# Designing an antibody Fv against toxin ParE3

The target is toxin ParE3 from *Caulobacter vibrioides*.

Target sequence: MGRVIRTRPVSGDLDRVFRDVCENNGVKVASAQLNRIESVFHRLSAFPRLGRDRSDLRPGLRTFSVKPWQVLYRLNGEDVVILRILDGRMNLAAQLGKKT

Starting Fv, numbered sequentially along each chain (H: marks heavy-chain residues, L: light-chain residues, and target residues have no prefix): VH: EVQLVQSGAEVKKPGSSVKVSCKASGYTFILYYIHWVRQAPGQGLEWIGEINPLLDTAKYNQKFKDRATLTVDKSTSTAYMELSSLRSEDTAVYYCARTKMFSSDYQFRVWGQGTLVTVSS VL: DIQMTQSPSSVSASVGDRVTITCKASQSIDKYLAWYQQKPGKSPKLLIYKASNLESGVPSRFSDSGSGTDFTLTISSLQPEDFATYFCQQNYIDPLTFGGGTKVEIK

Predicted complex (target, then binder):
Amino acid sequence: MGRVIRTRPVSGDLDRVFRDVCENNGVKVASAQLNRIESVFHRLSAFPRLGRDRSDLRPGLRTFSVKPWQVLYRLNGEDVVILRILDGRMNLAAQLGKKT
Amino acid sequence: EVQLVQSGAEVKKPGSSVKVSCKASGYTFILYYIHWVRQAPGQGLEWIGEINPLLDTAKYNQKFKDRATLTVDKSTSTAYMELSSLRSEDTAVYYCARTKMFSSDYQFRVWGQGTLVTVSS
Amino acid sequence: DIQMTQSPSSVSASVGDRVTITCKASQSIDKYLAWYQQKPGKSPKLLIYKASNLESGVPSRFSDSGSGTDFTLTISSLQPEDFATYFCQQNYIDPLTFGGGTKVEIK
């Protein structure tokens, strides 16, 4: 079982998730949603290819849905590198282009 | 005023454990990660790990994973670092520091004053 | 793990000199590089973050350039209070790692 490696942009993405959920549903619900997302990181470390291959968007990119969000990641050997947490209801190509 | 205040210097024998405290004040404790960083005499800085006080989950540098334990007490806004199976090379000043949780602005702006841990026979 | 290689390990300079310290990452860290100053017996102090951003209250004689793997801290006109050890640090990927440090000594 490889490591889960989070890049620094993920910290900003998680802040956005926390603030959005907290504003609409309060701190307890927001904390629970962060737990859901972090549990997905653990699942991906055990099953790195569980996510959908999205090499059409970026070479080696994979995505895994945690509704309503998408976890964007790539593999580095056995390790899982978490790249972004984005809104799955929006166009991923546009979101990736806006942040390049 | 934002402060991180650490426990006092310790002298320990090889094979024992040490637990250093870091009391936070002047801010909302659960909105910041607490990190632990050490510095051996005359040496550079070495990251030990971080703890998320909101989720009560810790992440460790692989070098320390088997010997370090990071914990928090939310009721007292205090973080703890315990290092077991001490060796002479663990002699260092141990710092706590915070970073803003869930932010790409991930900088050590606030540090504790440091705790000297001396490991000798 | 990302290794941070810092050079030189020490430098002796006079007040008013330009001092340049380099930091190289073993792989790209984008812009996620910080510089710290540490005086004897004191905690590190943040000088520069995200490669080019000067921390509030830090004199403008401190600057940084670089992105990716190669970064440079410059002190444009060395002052007596700049006697210290300087560390670079990457915060792009855990574990967070520091350069070995550069001791700046005032002649």

All structures and outcomes here are computed, with each verdict resting on the score of a predicted interface and not on an experiment.

## Round 1: L:D94T

With L:D94T in CDR-L3, computed binding goes down. The aspartate forms a salt bridge with target R8, whereas the threonine variant cannot be placed reliably on the target. Losing the charge pair is the likely cause, and the aspartate stays.

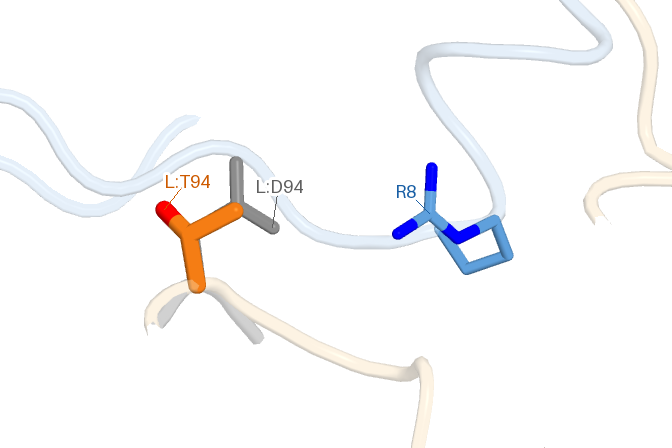
L:D94T beside target R8, with the old side chain in gray, the new one in orange and the target in blue. Dashes in these pictures mark polar contacts in a single prediction; the discussion ignores those that don't recur across predictions.

## Round 2: H:Q107E

The CDR-H3 mutation H:Q107E gives a better predicted binder, which becomes the parent sequence. Neither residue touches the target consistently, so contacts do not explain the gain. Added negative charge may suit this arginine-rich site from a distance.

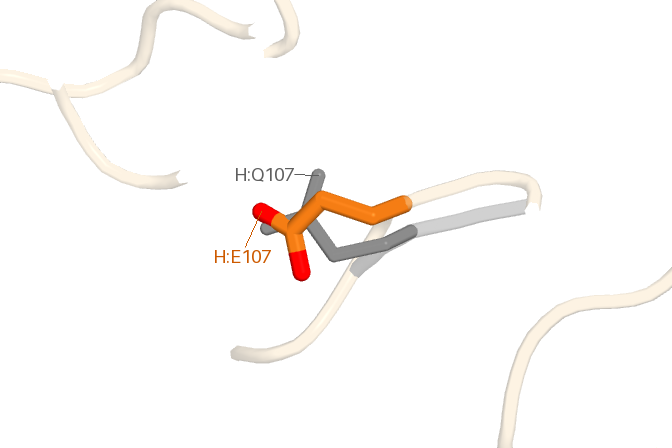
H:Q107E, with no target residue near enough to draw.

## Round 3: H:F102N

H:F102N, also in CDR-H3, is inferior to the parent sequence by the score. Phenylalanine rests against target helix residues D15 and L34. In a shifted pose, asparagine meets D15, R16 and R19 and hydrogen bonds to the R16 backbone. New contacts here and elsewhere apparently cannot replace hydrophobic packing against L34.

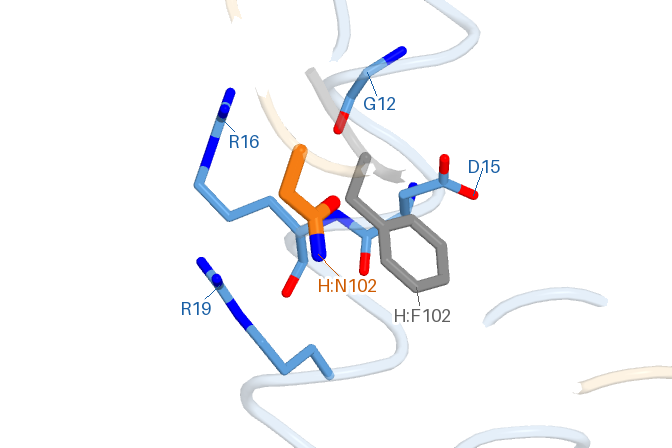
H:F102N near target G12, D15, R16 and R19, with the old binder laid onto the new pose.

## Round 4: H:F102L

Placing leucine at the same position, H:F102L, leaves computed binding about the same. Leucine keeps the D15 contact but, like asparagine, loses L34. This refines the previous inference: hydrophobic bulk seems to matter more than reaching L34 itself. The parent sequence keeps phenylalanine.

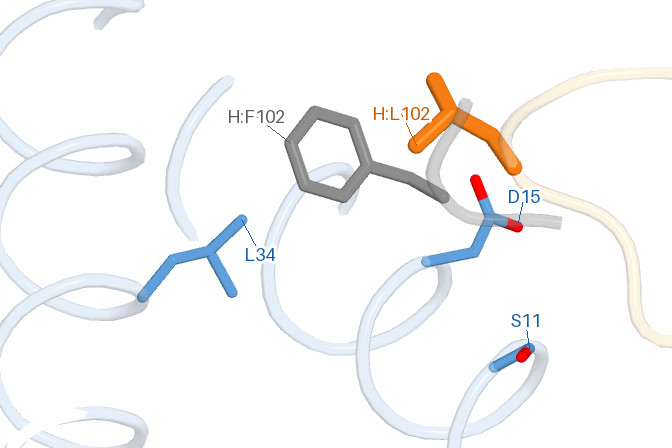
H:F102L with target S11, D15 and L34.

## Round 5: L:Y92N

L:Y92N in CDR-L3 makes a far poorer predicted binder. Tyrosine lies against target T7 and P9 while its backbone hydrogen bonds to that of R8. With asparagine, no dependable pose emerges. Asparagine has the same backbone groups, so the ring's packing probably helps hold this pairing in place.

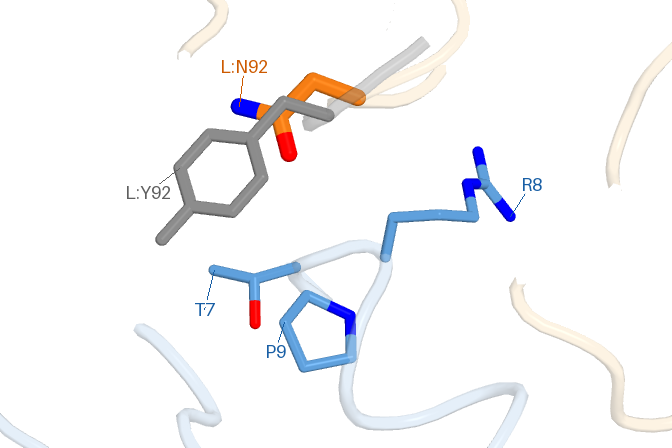
L:Y92N with target T7, R8 and P9.

## Round 6: H:L31Y

In CDR-H1, H:L31Y scores about level with the parent sequence and is not kept. Neither side chain has a lasting contact with the target. H:S104 gains packing against target R8, without evident benefit.

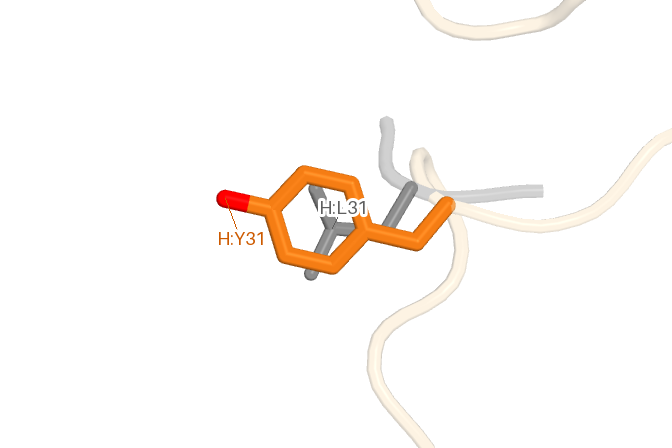
H:L31Y, with no target residue within drawing distance.

## Round 7: H:Y106F

Computed binding hardly moves when H:Y106F removes a hydroxyl from CDR-H3. The ring still meets target R8 and now reaches P9. As the pose shifts, R8 trades its contacts with L:Y32 and L:N91 for a salt bridge to H:E50 and packing against L:L96. The hydroxyl appears dispensable, though tyrosine is retained.

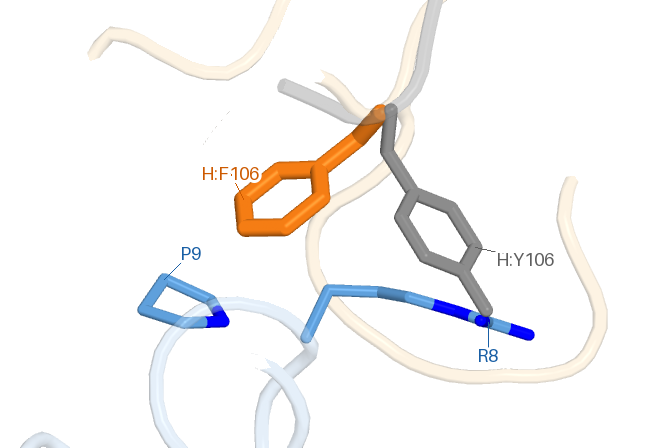
H:Y106F near target R8 and P9, with the old binder overlaid on the new pose.

## Round 8: L:N91D

Computed binding goes down with L:N91D in CDR-L3. Both residues hydrogen bond to target R8 through their backbone, so the contacts leave the drop unexplained. An acid placed near an arginine does not necessarily form a salt bridge.

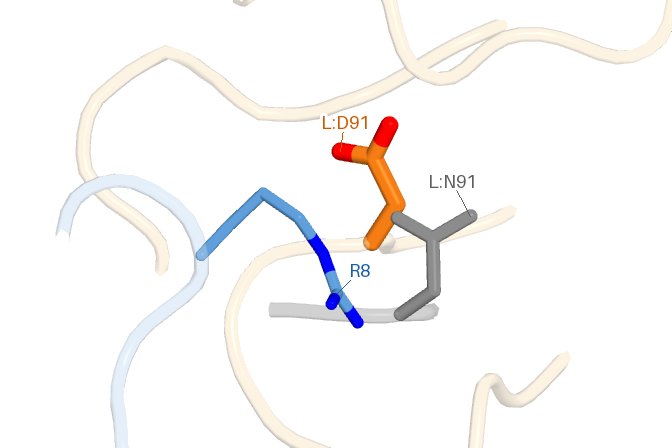
L:N91D beside target R8.

## Round 9: L:Y32I

The CDR-L1 mutation L:Y32I yields a poorer predicted binder. Tyrosine covers target R8 and P9, while isoleucine holds no stable contact. The pose moves, adding heavy-chain contacts but breaking the bond from L:N91 to R8. A shorter, branched side chain probably lacks the ring's reach and flat face.

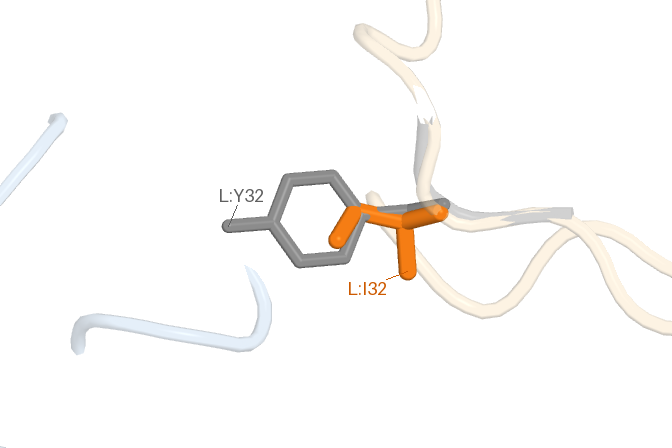
L:Y32I, with the old binder laid onto the new pose and no target residue close enough to show.

## Round 10: H:S104E

H:S104E in CDR-H3 is slightly superior by the score and joins the parent sequence. Serine only grazes target R8, S11 and G12, whereas the longer, charged glutamate forms a salt bridge with R16. H:F102 also gains packing against F18, and either contact could contribute to the small gain.

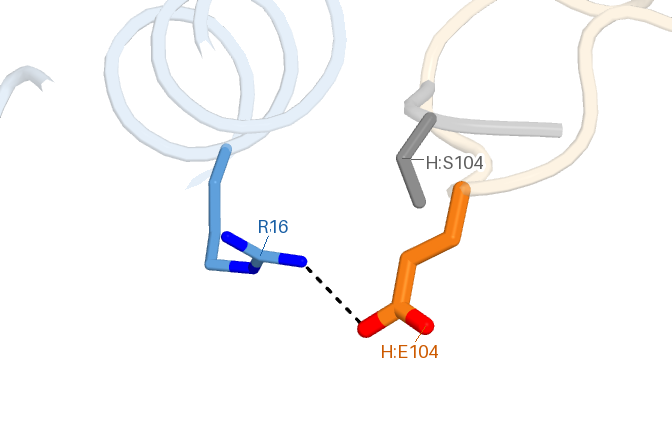
H:S104E beside target R16, with the old binder superimposed on the new pose.

## Round 11: L:I93W

With L:I93W in CDR-L3, the design is a poorer predicted binder. Isoleucine sits against target strand residues I5 and T7, and tryptophan keeps both and adds V81. The contacts offer no clear reason for the loss, although the bulky indole may fit awkwardly against the strand.

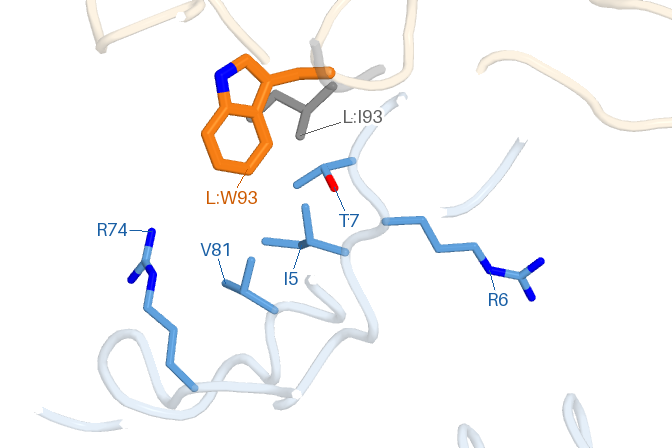
L:I93W with target I5, R6, T7, R74 and V81.

## Round 12: L:P95Y

Computed binding goes up sharply with L:P95Y in CDR-L3, and the mutation enters the parent sequence. Proline makes no persistent contact, while tyrosine lies against target R3 and I5. The pose shifts: H:L55 meets E38, H:Q62 meets R3, and H:K59 hydrogen bonds to the V4 backbone and leaves the like-charged R8.

L:Y92 gives up its contact with P9, and H:F102 its backbone hydrogen bond to D15. The gain plausibly combines new ring packing with a loop freed from proline's constraint.

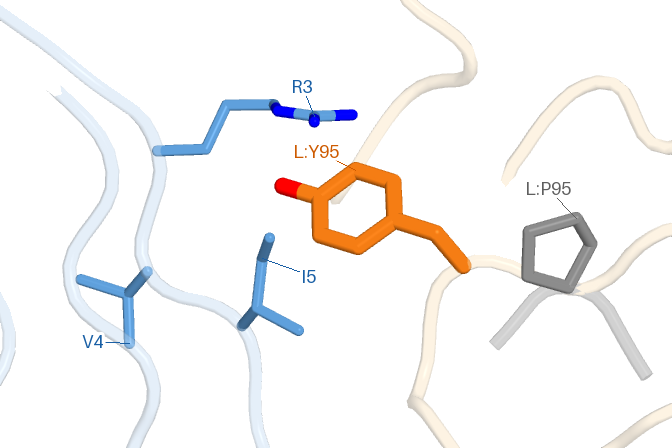
L:P95Y with target R3, V4 and I5.

## Round 13: L:Y95M

L:Y95M is inferior by the score to the new parent sequence. Methionine merely brushes target R3 and loses I5, and the H:L55 and H:Q62 contacts disappear. Since methionine also lacks proline's constraint, the tyrosine side chain itself seems to matter.

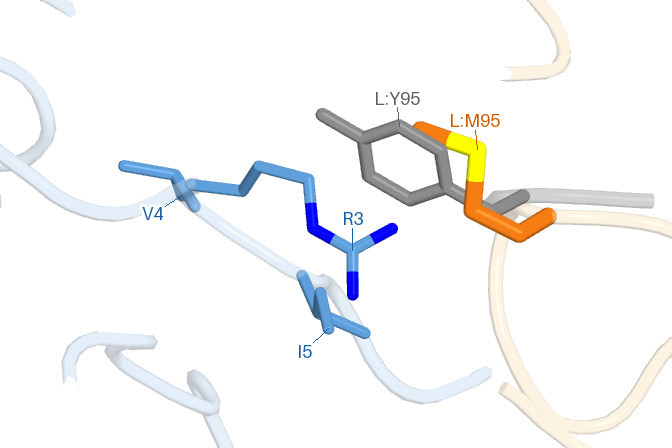
L:Y95M with target R3, V4 and I5.

## Round 14: H:E104Y

Back in CDR-H3, H:E104Y sends computed binding down. In the current pose, glutamate lies against target R8 rather than pairing with R16. Tyrosine touches R8, P9 and G12, but H:L55 loses E38. Negative charge near R8 may be worth more than the extra packing.

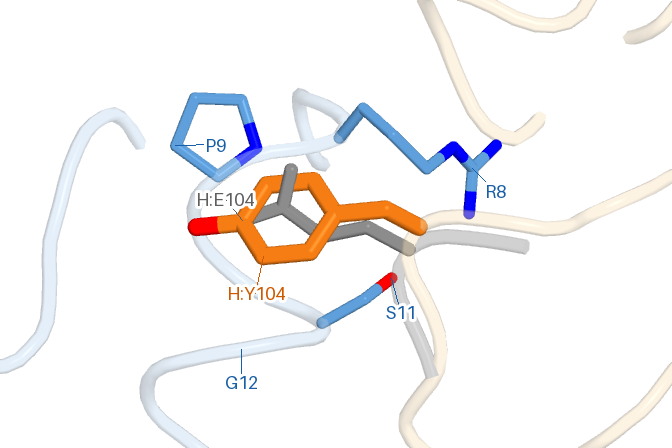
H:E104Y with target R8, P9, S11 and G12.

## Round 15: H:K59D

The charge reversal H:K59D in CDR-H2 produces a poorer predicted binder. Lysine sits near the like-charged target R6 but donates a hydrogen bond to the V4 backbone. Aspartate exchanges that bond for a salt bridge with R6, while L:D94 loses a hydrogen bond to the R6 backbone. H:T57 also replaces H:L55 against E38. The bonds to the target backbone appear to outweigh the new charge pair.

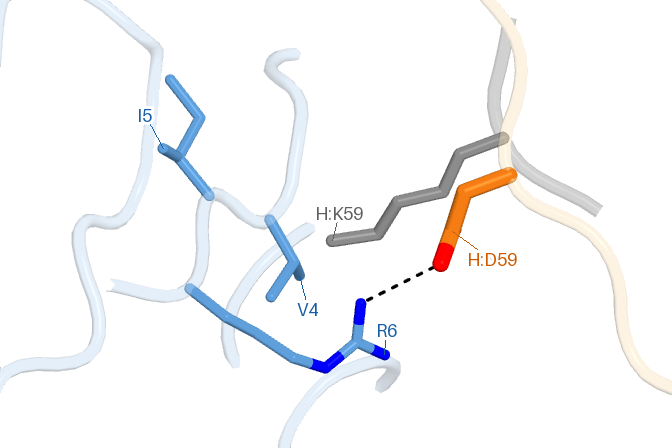
H:K59D with target V4, I5 and R6.

## Round 16: L:N91T

L:N91T in CDR-L3 leaves computed binding essentially unchanged and is not adopted. The backbone hydrogen bond to target R8 persists, and H:L54 picks up a contact with S31. A contact made through the backbone can evidently survive a different side chain.

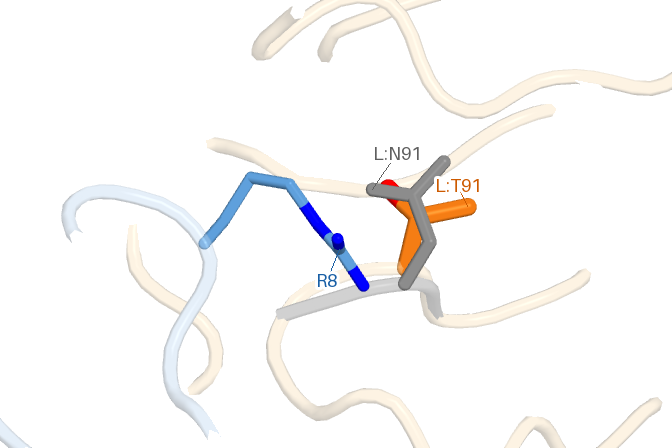
L:N91T beside target R8.

## Round 17: L:N91E

By the score, L:N91E is on a par with the parent sequence, so asparagine stays. Glutamate keeps the backbone bond to target R8, although L:I93 loses its own. Negative charge alone thus seems unlikely to explain the drop with aspartate, though that round used a different parent sequence.

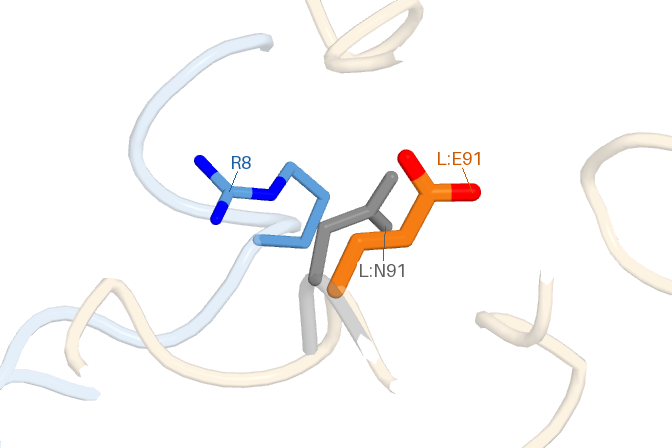
L:N91E beside target R8.

## The final design and what the target wants

The best design carries H:Q107E, H:S104E and L:P95Y. It is a far better predicted binder than the start, with a confidently modelled interface.

Final Fv: VH: EVQLVQSGAEVKKPGSSVKVSCKASGYTFILYYIHWVRQAPGQGLEWIGEINPLLDTAKYNQKFKDRATLTVDKSTSTAYMELSSLRSEDTAVYYCARTKMFSEDYEFRVWGQGTLVTVSS VL: DIQMTQSPSSVSASVGDRVTITCKASQSIDKYLAWYQQKPGKSPKLLIYKASNLESGVPSRFSDSGSGTDFTLTISSLQPEDFATYFCQQNYIDYLTFGGGTKVEIK

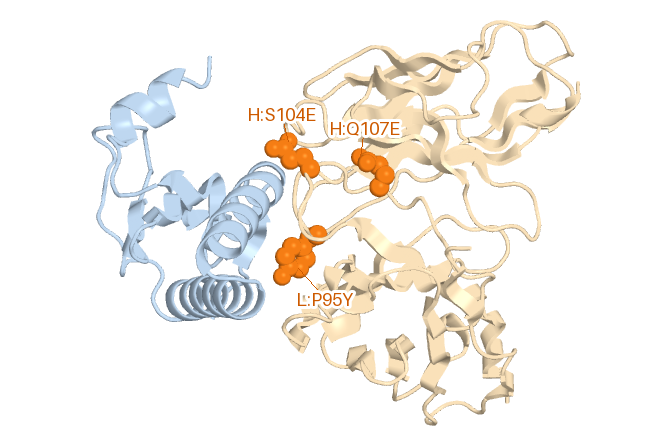
The final complex, with the target in pale blue, the binder in pale orange and side chains that differ from the start as orange spheres.

The predictions favor a CDR-L3 that runs along target residues R3 to R8, joining backbone hydrogen bonds to side-chain packing. They prefer aromatic rings at L:Y92 and L:Y95, a moderately sized hydrophobe at L:I93, and an acid at L:D94, whose partner is R8 at the start and R6 in the final model.

Around target R8, they favor rings at L:Y32 and H:Y106, where phenylalanine also serves, and glutamate at H:E104. H:E107 helps without a lasting contact. A large hydrophobe at H:F102 suits the helical patch of L14, D15, F18 and L34, and H:K59 supplies a hydrogen-bond donor to the V4 backbone.

The predictions disfavor replacing these light-chain tyrosines with the nonaromatic residues tried, removing the acids at L:D94 or H:E104, and placing asparagine at H:F102 or aspartate at L:N91. As L:I93W and H:K59D show, extra packing or a new salt bridge need not raise computed binding.